# Nanobody replacements against a bacterial response regulator receiver protein

The target is a bacterial response regulator receiver protein, possibly a single domain of it.

Target sequence: MDNSQGKILIVEDELIIAKSLARQLEKFMYEVVGIVSTGEKALAKIESDPPDLVLMDIVIAGEMDGIETAQKIQERFQIPVIYLTAYSDEETLKRVQESGSYGYILKPYKQREVHAAIMMALSRDQTFIHPEETE

Starting nanobody, numbered sequentially along the chain: QVQLQESGGGLVQAGGSLRLSCAASGSISSINGRGWYRQAPGKQRELVAHSSSSGSTTYADSVKGRFTISRDNAKNTVYLQMNSLKPEDTAVYYCNALVLMSPRFAFAYWGQGTQVTVSS

Structure prediction before any mutation:
């Protein structure tokens, strides 16, 4: 029986950062289903091994940035996305909020903040369930 | 914790108007921005209107000039006034609130949604 707190996909093109984050998440009993560096690989991974939540860097490799990728993930799969970002300027944060994400964490982040964000997002999964589906 | 409660949805004839409300309760002093989104059956969720922490507003092109987002800070409520409604506006409408949990961490809370149906 799997006792994980949930399945997490990491979208981050800096591999050392991504592996450190994965190790931290595993200490909190999350299952990291993958680390990918592009939006295209993220979409493919989600189709083959769907996570419960995606941690998304805004600046990633490939043609799509993290905000564009997150919009596609949430629209196509209804999987919550939390951004991990070095950027705190008003225009970037406006784009983040308009994308309909579950929030953001500024780098450098604390392990407990990432854990708290995931816990809050997963406990509110039902807010995306279409009302007629719950009747 | 922040809780959001939408109200004001319903059935309306094309050309009519509705006003949606989204009341916030709980730890509301940390709310930074508010938005309205909608999702029609079989379609992707889309932004309708957003009011940033600085008070600036953004509207989807499909609703610009017809819909207005506004706030009543005394009631901790955001509104969406929807005029000149069209059948293509039929959707479940969701509000959200972006909350600063700390200087480095913001989290978005979502309401349960309210159905708007525009008959032709």

All structures and binding effects described here are inferred by computation rather than observed.

## 1. S52G and F107L

Binder S52, in CDR2, has no stable target contact, while F107, in CDR3, lies against target Y102, M120, A121 and R124. Together, S52G and F107L are expected to weaken binding, and the starting sequence remains the parent. The complex cannot be modelled reliably. Loss of the aromatic ring and a looser CDR2 backbone are both possible causes.

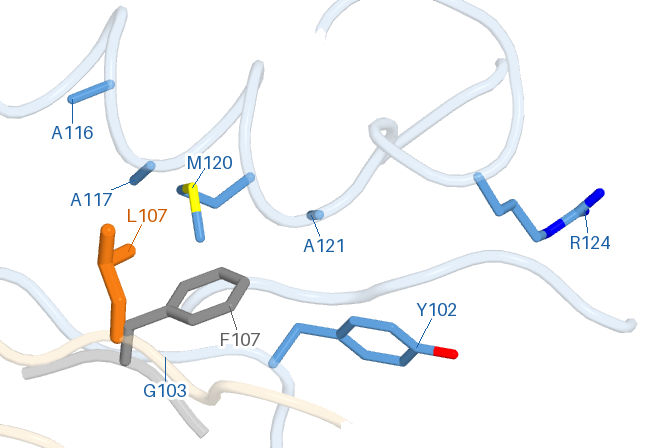
F107L near target Y102, M120, A121 and R124, with the old side chain gray, the new one orange and target residues blue. Here and below, any dashes link polar atoms that lie close in one sampled model; the description keeps to bonds found in a majority of the models.

## 2. S52H

This candidate replaces only the non-contacting binder S52. For the S52H variant, predicted affinity improves greatly, and it becomes the parent sequence. Histidine just grazes target E90 and K94. Its longer, polar side chain may suit this charged helix face, but such light contact does not explain the size of the gain.

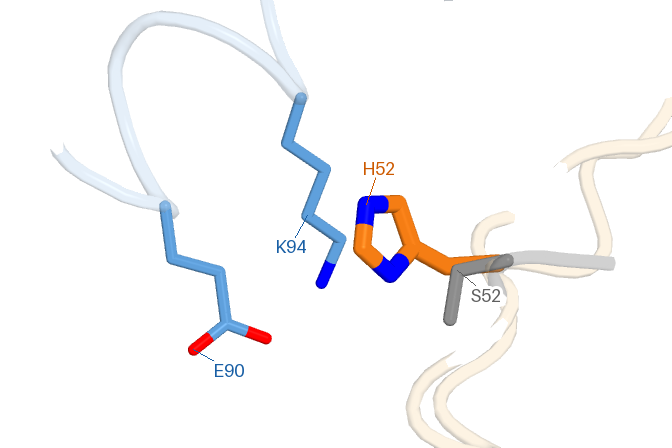
S52H with target E90 and K94.

## 3. R104V and A108L

Binder R104 packs against target L106, pairs with its backbone and hydrogen-bonds to the backbone of K107 and P108. Binder A108 similarly rests on and pairs with target Y102. For the R104V/A108L variant, computed affinity relative to the parent falls sharply, so both are discarded. No reliable pose emerges. Either branched side chain might disturb the pairing between CDR3 and the target strand.

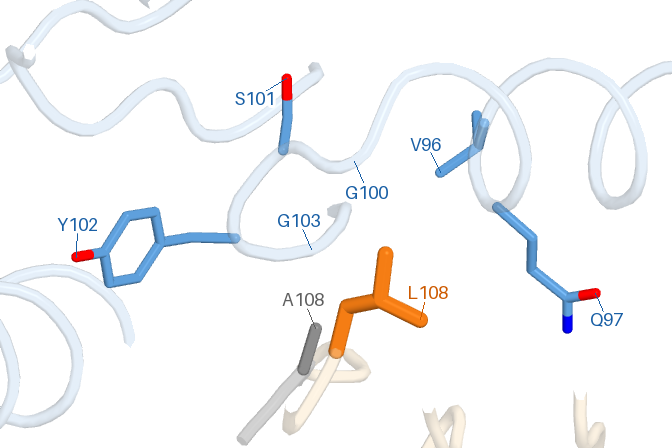
A108L near target G100, S101, Y102 and G103.

## 4. L98Q, L100F, R104K and Y109E

In the binder's CDR3, L98 contacts target Q97, L100 brushes Y104, R104 binds along L106 to P108, and Y109 covers M120. The predicted binding outlook for these four replacements is strongly negative, and none is kept.

Binder Q98 and F100 make much the same contacts as before, while K104 loses the bond to target K107. Binder E109 trades packing on target M120 for a salt bridge with R124, and binder S102 and F105 lose target E113. The salt bridge apparently cannot offset these losses, though no single replacement can be blamed.

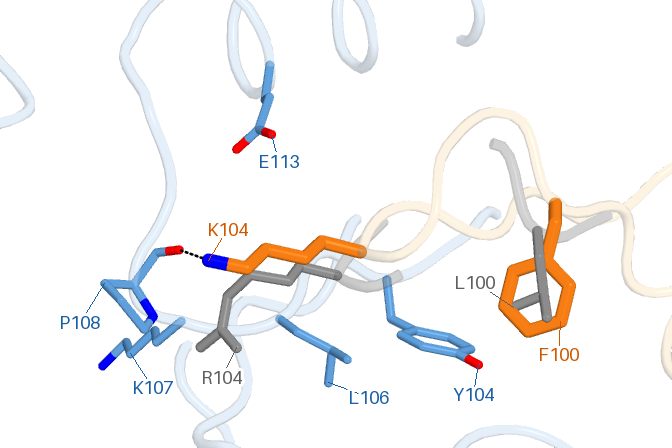
R104K and L100F with target Y104, L106, K107, P108 and E113.

## 5. F107L

Binder F107 spans target Y102, M120 and A121 in the parent sequence. On its own, F107L is expected to weaken binding and is not retained. Leucine contacts target A117 and M120 but gives up Y102 and A121, and binder M101 leaves M120. The broader phenylalanine ring probably fills this hydrophobic patch better.

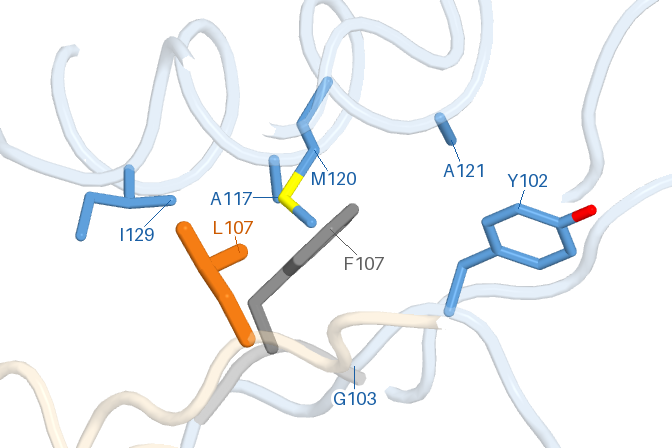
F107L with target Y102, A117, M120 and A121.

## 6. L98H

Binder L98 leans on target Q97. For the L98H variant, modelled affinity holds roughly steady, and the parent is unchanged. Histidine keeps the packing and adds a hydrogen bond to the Q97 backbone. That bond may only repay the cost of stripping water from the polar ring.

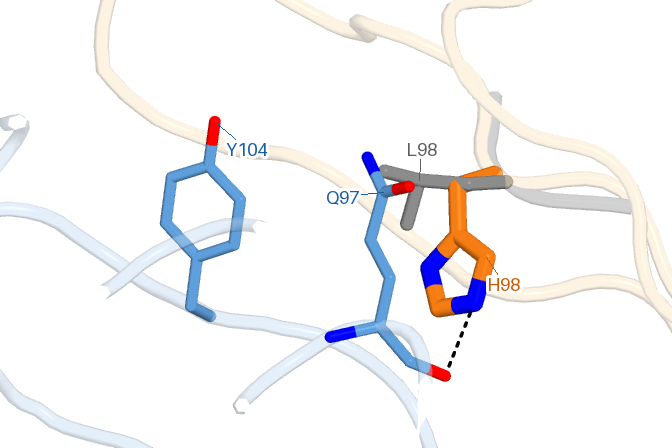
L98H with target Q97 and Y104.

## 7. S102G

Binder S102 hydrogen-bonds to target E113. For the S102G variant, predicted affinity relative to the parent drops steeply, so serine stays. Glycine makes no lasting contact, and a new one between binder W110 and target F128 does not compensate. The hydroxyl probably anchors CDR3 to the carboxylate, and glycine may also loosen the loop.

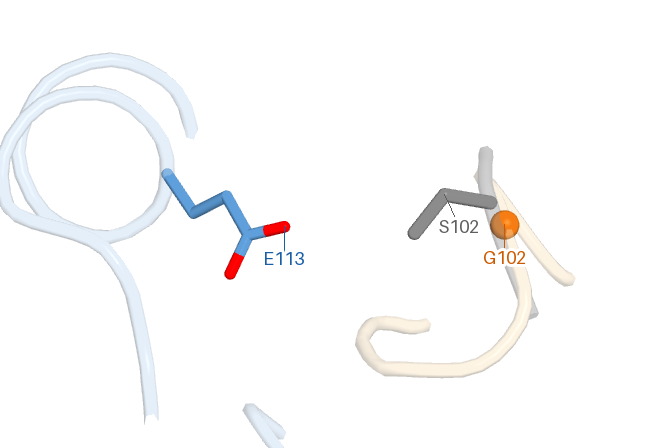
S102G with target E113.

## 8. H52Y and L98D

Binder H52 lightly touches target E90 and K94, and L98 packs against Q97. The binding outlook for H52Y with L98D is likely negative, and the parent stands. Tyrosine only skims target Q97, to which aspartate hydrogen-bonds. Meanwhile, binder H50 and T58 lose contacts with target E98, and binder S54 loses its bond to E90. The larger ring may displace CDR2, or the added charge may be unwelcome near acidic target residues.

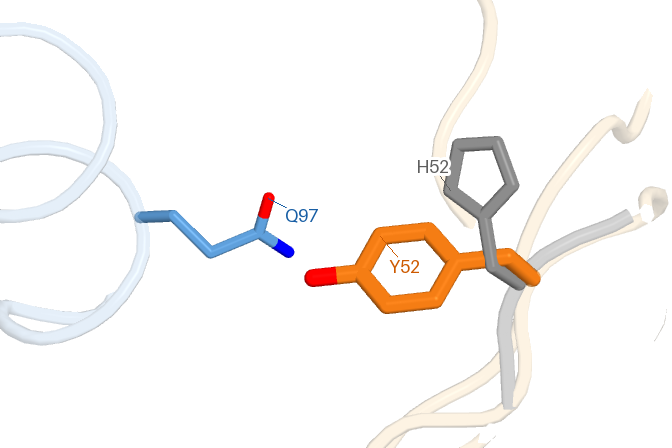
H52Y with target Q97, with the old binder superimposed on the new pose.

## 9. R104I

Binder R104 rests on target L106 and bonds to the backbone from L106 to P108. R104I is expected to weaken binding, so arginine is kept. Isoleucine preserves the L106 pairing and adds packing on target Y109 and E113, but the bonds to K107 and P108 disappear, as does the bond from binder S102 to E113. This site seems to favor a side chain that can donate hydrogen bonds.

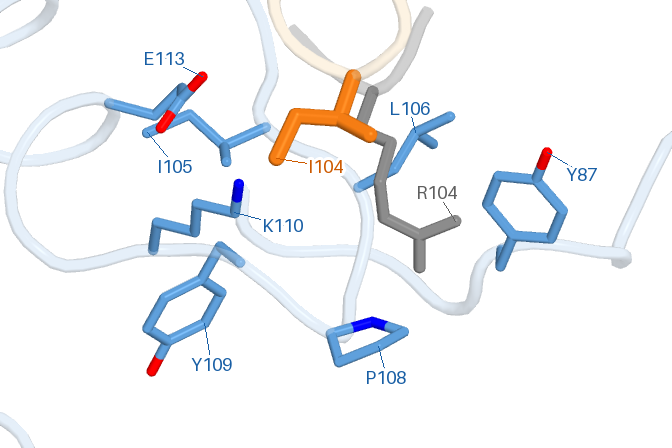
R104I with target L106, P108, Y109 and E113.

## 10. F107E

Binder F107 sits against target Y102, M120 and A121. For the F107E variant, computed affinity declines markedly, and it is set aside. No dependable complex is predicted. Burying a carboxylate in this nonpolar patch is probably costlier than the loss of size with leucine.

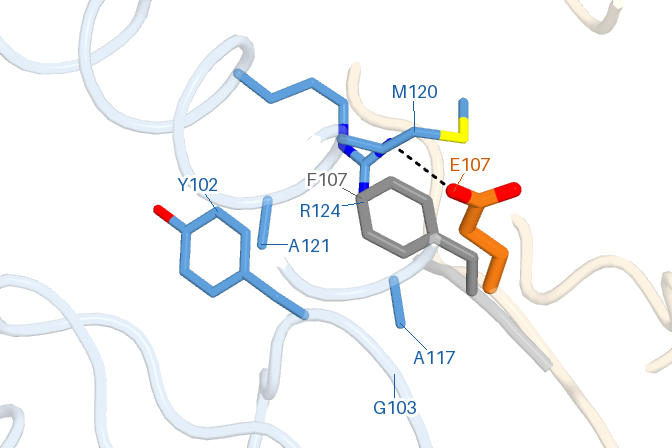
F107E near target Y102, A117, M120 and A121.

## 11. G33S and M101I

Binder G33, in CDR1, is in marginal contact with target Q97, and M101 packs against M120. For the G33S/M101I variant, predicted affinity relative to the parent rises, and both replacements are carried forward.

Serine now presses on target Q97, while isoleucine keeps the M120 contact. Binder H50 gains a hydrogen bond to the Q97 backbone and H52 gains one to target E98, although some contacts lapse, including binder F107 with target Y102. A closer fit around Q97 and E98 may explain the gain, but the two replacements are not tested separately.

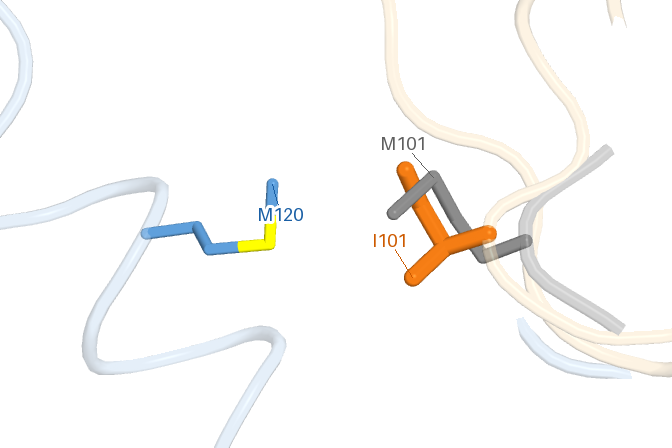
M101I with target M120.

## 12. H52S

In the new parent, binder H52 packs against target K94 and E98 and hydrogen-bonds to Q97, E98 and the K94 backbone. The predicted outlook for reverting it with H52S is strongly negative, and histidine remains. Serine makes no stable contact, and binder H50 and S53 also lose bonds to target Q97. Histidine appears both to reach the helix and to support the neighboring polar network.

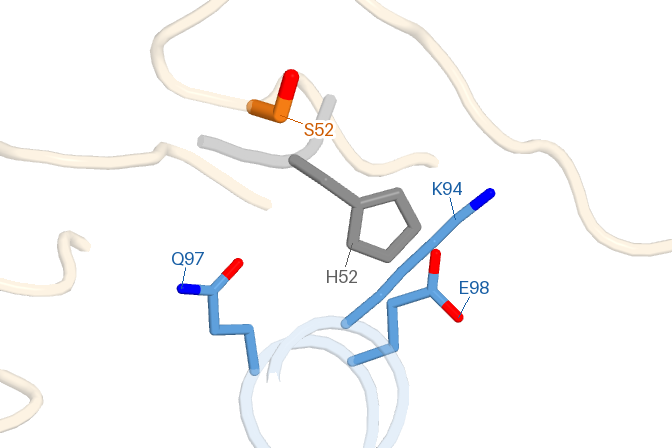
H52S with target K94, Q97 and E98.

## 13. N32I and A106Y

Binder N32 grazes target Q97 and Y104, while A106 packs against Y104 and pairs with its backbone. N32I with A106Y is expected to weaken binding, and the pair is dropped. Tyrosine keeps both of alanine's contacts, and isoleucine only brushes target Q97. Binder H50 loses Q97 and H52 stops packing on target K94. Disturbance of CDR2 is a plausible cause, but it cannot be assigned to either replacement.

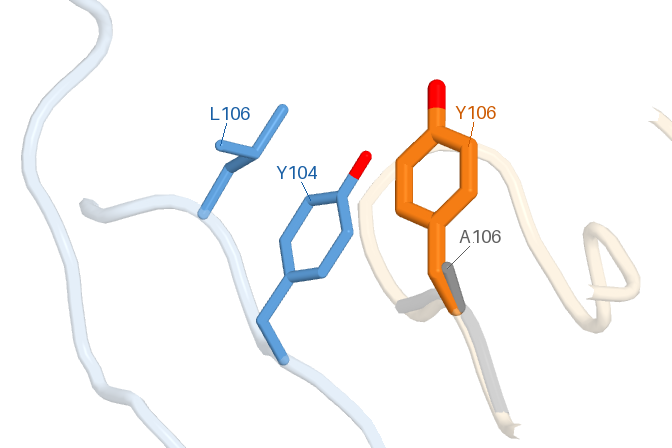
A106Y with target Y104 and L106.

## 14. N32I, H52S, V99A and A106G

Binder N32 lightly touches target Q97 and Y104, H52 engages K94, Q97 and E98, V99 has no stable contact, and A106 lies along Y104. For this variant, modelled affinity declines substantially, and the parent is retained.

Binder I32 skims target Y104, S52 and A99 make no steady contact, and G106 keeps the backbone pairing without the packing. The bonds from binder H50 and S53 to target Q97 vanish again. H52S, which causes a large predicted loss alone, could account for the result.

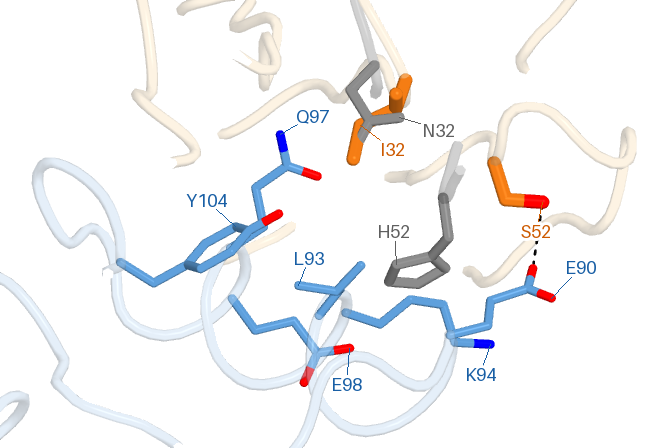
H52S and N32I with target K94, Q97, E98 and Y104.

## 15. S53D, L100I, F105W and F107A

Binder S53 hydrogen-bonds to target Q97, and L100 brushes Y104. Binder F105 covers target I105, A116, A117 and M120, and F107 covers M120 and A121. For this variant, predicted affinity relative to the parent falls, so all four replacements are discarded.

Aspartate loses target Q97, and isoleucine changes little. Tryptophan extends its packing to target E113, but alanine hardly reaches Y102, G103 and M120. The larger ring at binder position 105 probably cannot make up for the losses at 53 and 107.

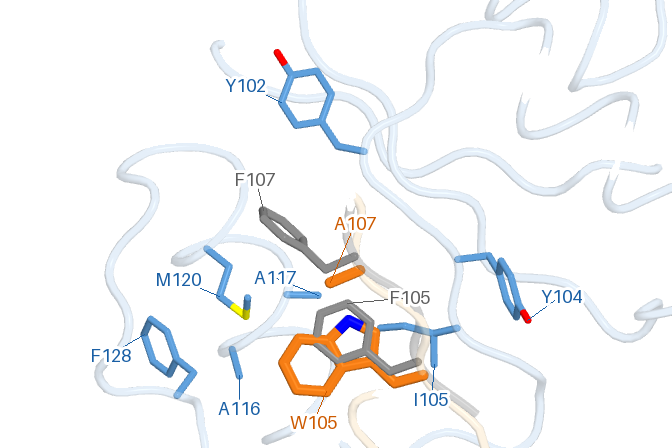
F105W and F107A with target Y102, I105, A116, A117 and M120.

## 16. T58S, L98H, R104S and A106Y

Binder T58 bonds to and packs on target E98, L98 contacts Q97, and A106 pairs with Y104. Binder R104 binds target L106 and P108 and forms a salt bridge with E113, but lies near the like charge of K110. The binding outlook for this combination is likely positive, and it becomes the parent sequence.

Binder S58 keeps the bond to target E98, H98 adds packing on Y104, and Y106 spans Y104 and L106. Binder S104 retains the L106 and P108 contacts, touches target Y109 and hydrogen-bonds to E113 through both backbone and side chain. Binder N32 also gains a bond to target Y104. Relief of charge repulsion and better coverage of the strand may both contribute. No replacement earns sole credit, since L98H is about neutral alone in candidate 6 and A106Y accompanies a predicted loss in candidate 13.

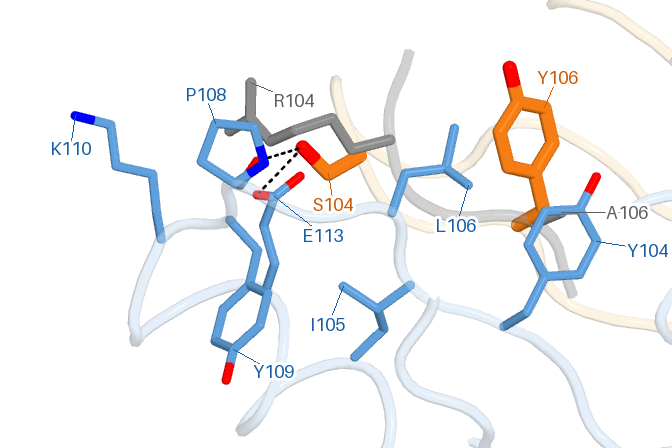
R104S and A106Y with target Y104, L106, P108, K110 and E113.

## 17. A108I

Binder A108 rests on target Y102 and pairs with its backbone. A108I is expected to weaken binding considerably, so alanine stays. Isoleucine keeps the pairing, packs against target S101 through Y104 and gains a backbone bond to R124. However, binder N32 loses its bond to target Y104, and S33 and H50 lose contacts with Q97. The extra bulk may wedge neighboring loops out of position, consistent with the A108L-containing candidate 3.

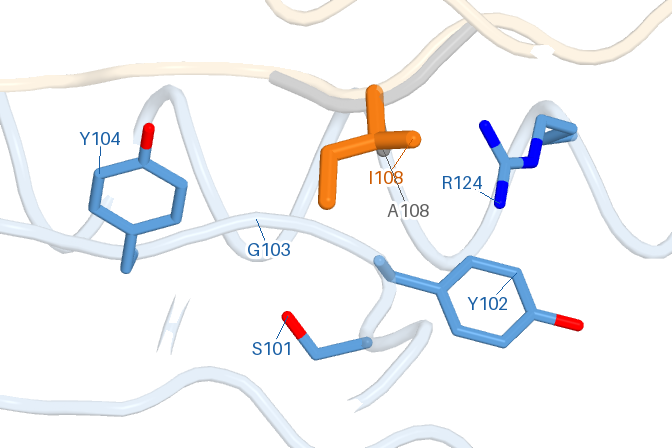
A108I with target S101, Y102, G103, Y104 and R124.

## 18. Y106W

Binder Y106 pairs with the backbone of target Y104 and packs against Y104 and L106. For the Y106W variant, computed affinity declines sharply, and tyrosine is kept. Tryptophan holds on to target Y104 but loses L106, the binder shifts on the target, and binder N32 no longer bonds to Y104. The double ring is probably too large for this site.

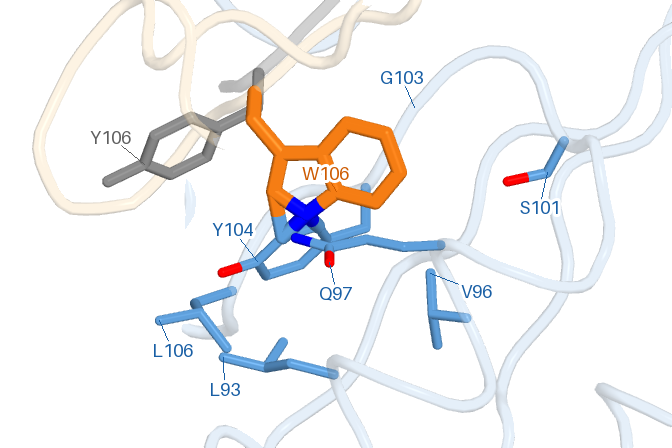
Y106W with target Q97, Y104 and L106.

## Final design and target preferences

The best design is candidate 16, which carries G33S, S52H, T58S, L98H, M101I, R104S and A106Y. Its interface is modelled with confidence, and its predicted binding is far better than that of the starting nanobody.

Final sequence: QVQLQESGGGLVQAGGSLRLSCAASGSISSINSRGWYRQAPGKQRELVAHSHSSGSTSYADSVKGRFTISRDNAKNTVYLQMNSLKPEDTAVYYCNAHVLISPSFYFAYWGQGTQVTVSS

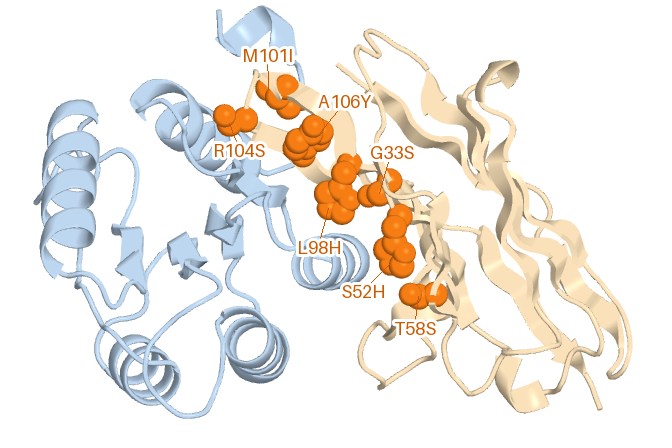
The final complex, with the target pale blue, the binder pale orange and side chains that differ from the start as orange spheres.

The predictions favor a CDR3 that pairs with the target strand, with binder positions 104, 106 and 108 bonded to target L106, Y104 and Y102, respectively. Position 108 favors a small alanine, and 106 accommodates tyrosine but not tryptophan. Position 104 suits a hydrogen-bond donor, serine in the best design, over isoleucine. Beside it, binder S102 supplies a hydroxyl to target E113.

The hydrophobic patch around target M120 takes nonpolar side chains at binder positions 101, 105 and 107, with phenylalanine preferred at 107. The polar helix bearing target E90, K94, Q97 and E98 favors histidine at binder position 52, supported by H50 and the serines at 53, 54 and 58.

The models argue against shrinking or charging binder F107, removing the S102 hydroxyl, returning H52 to serine, or adding bulk at 108. Extra contacts at one position do not appear to help when the surrounding hydrogen bonds are lost.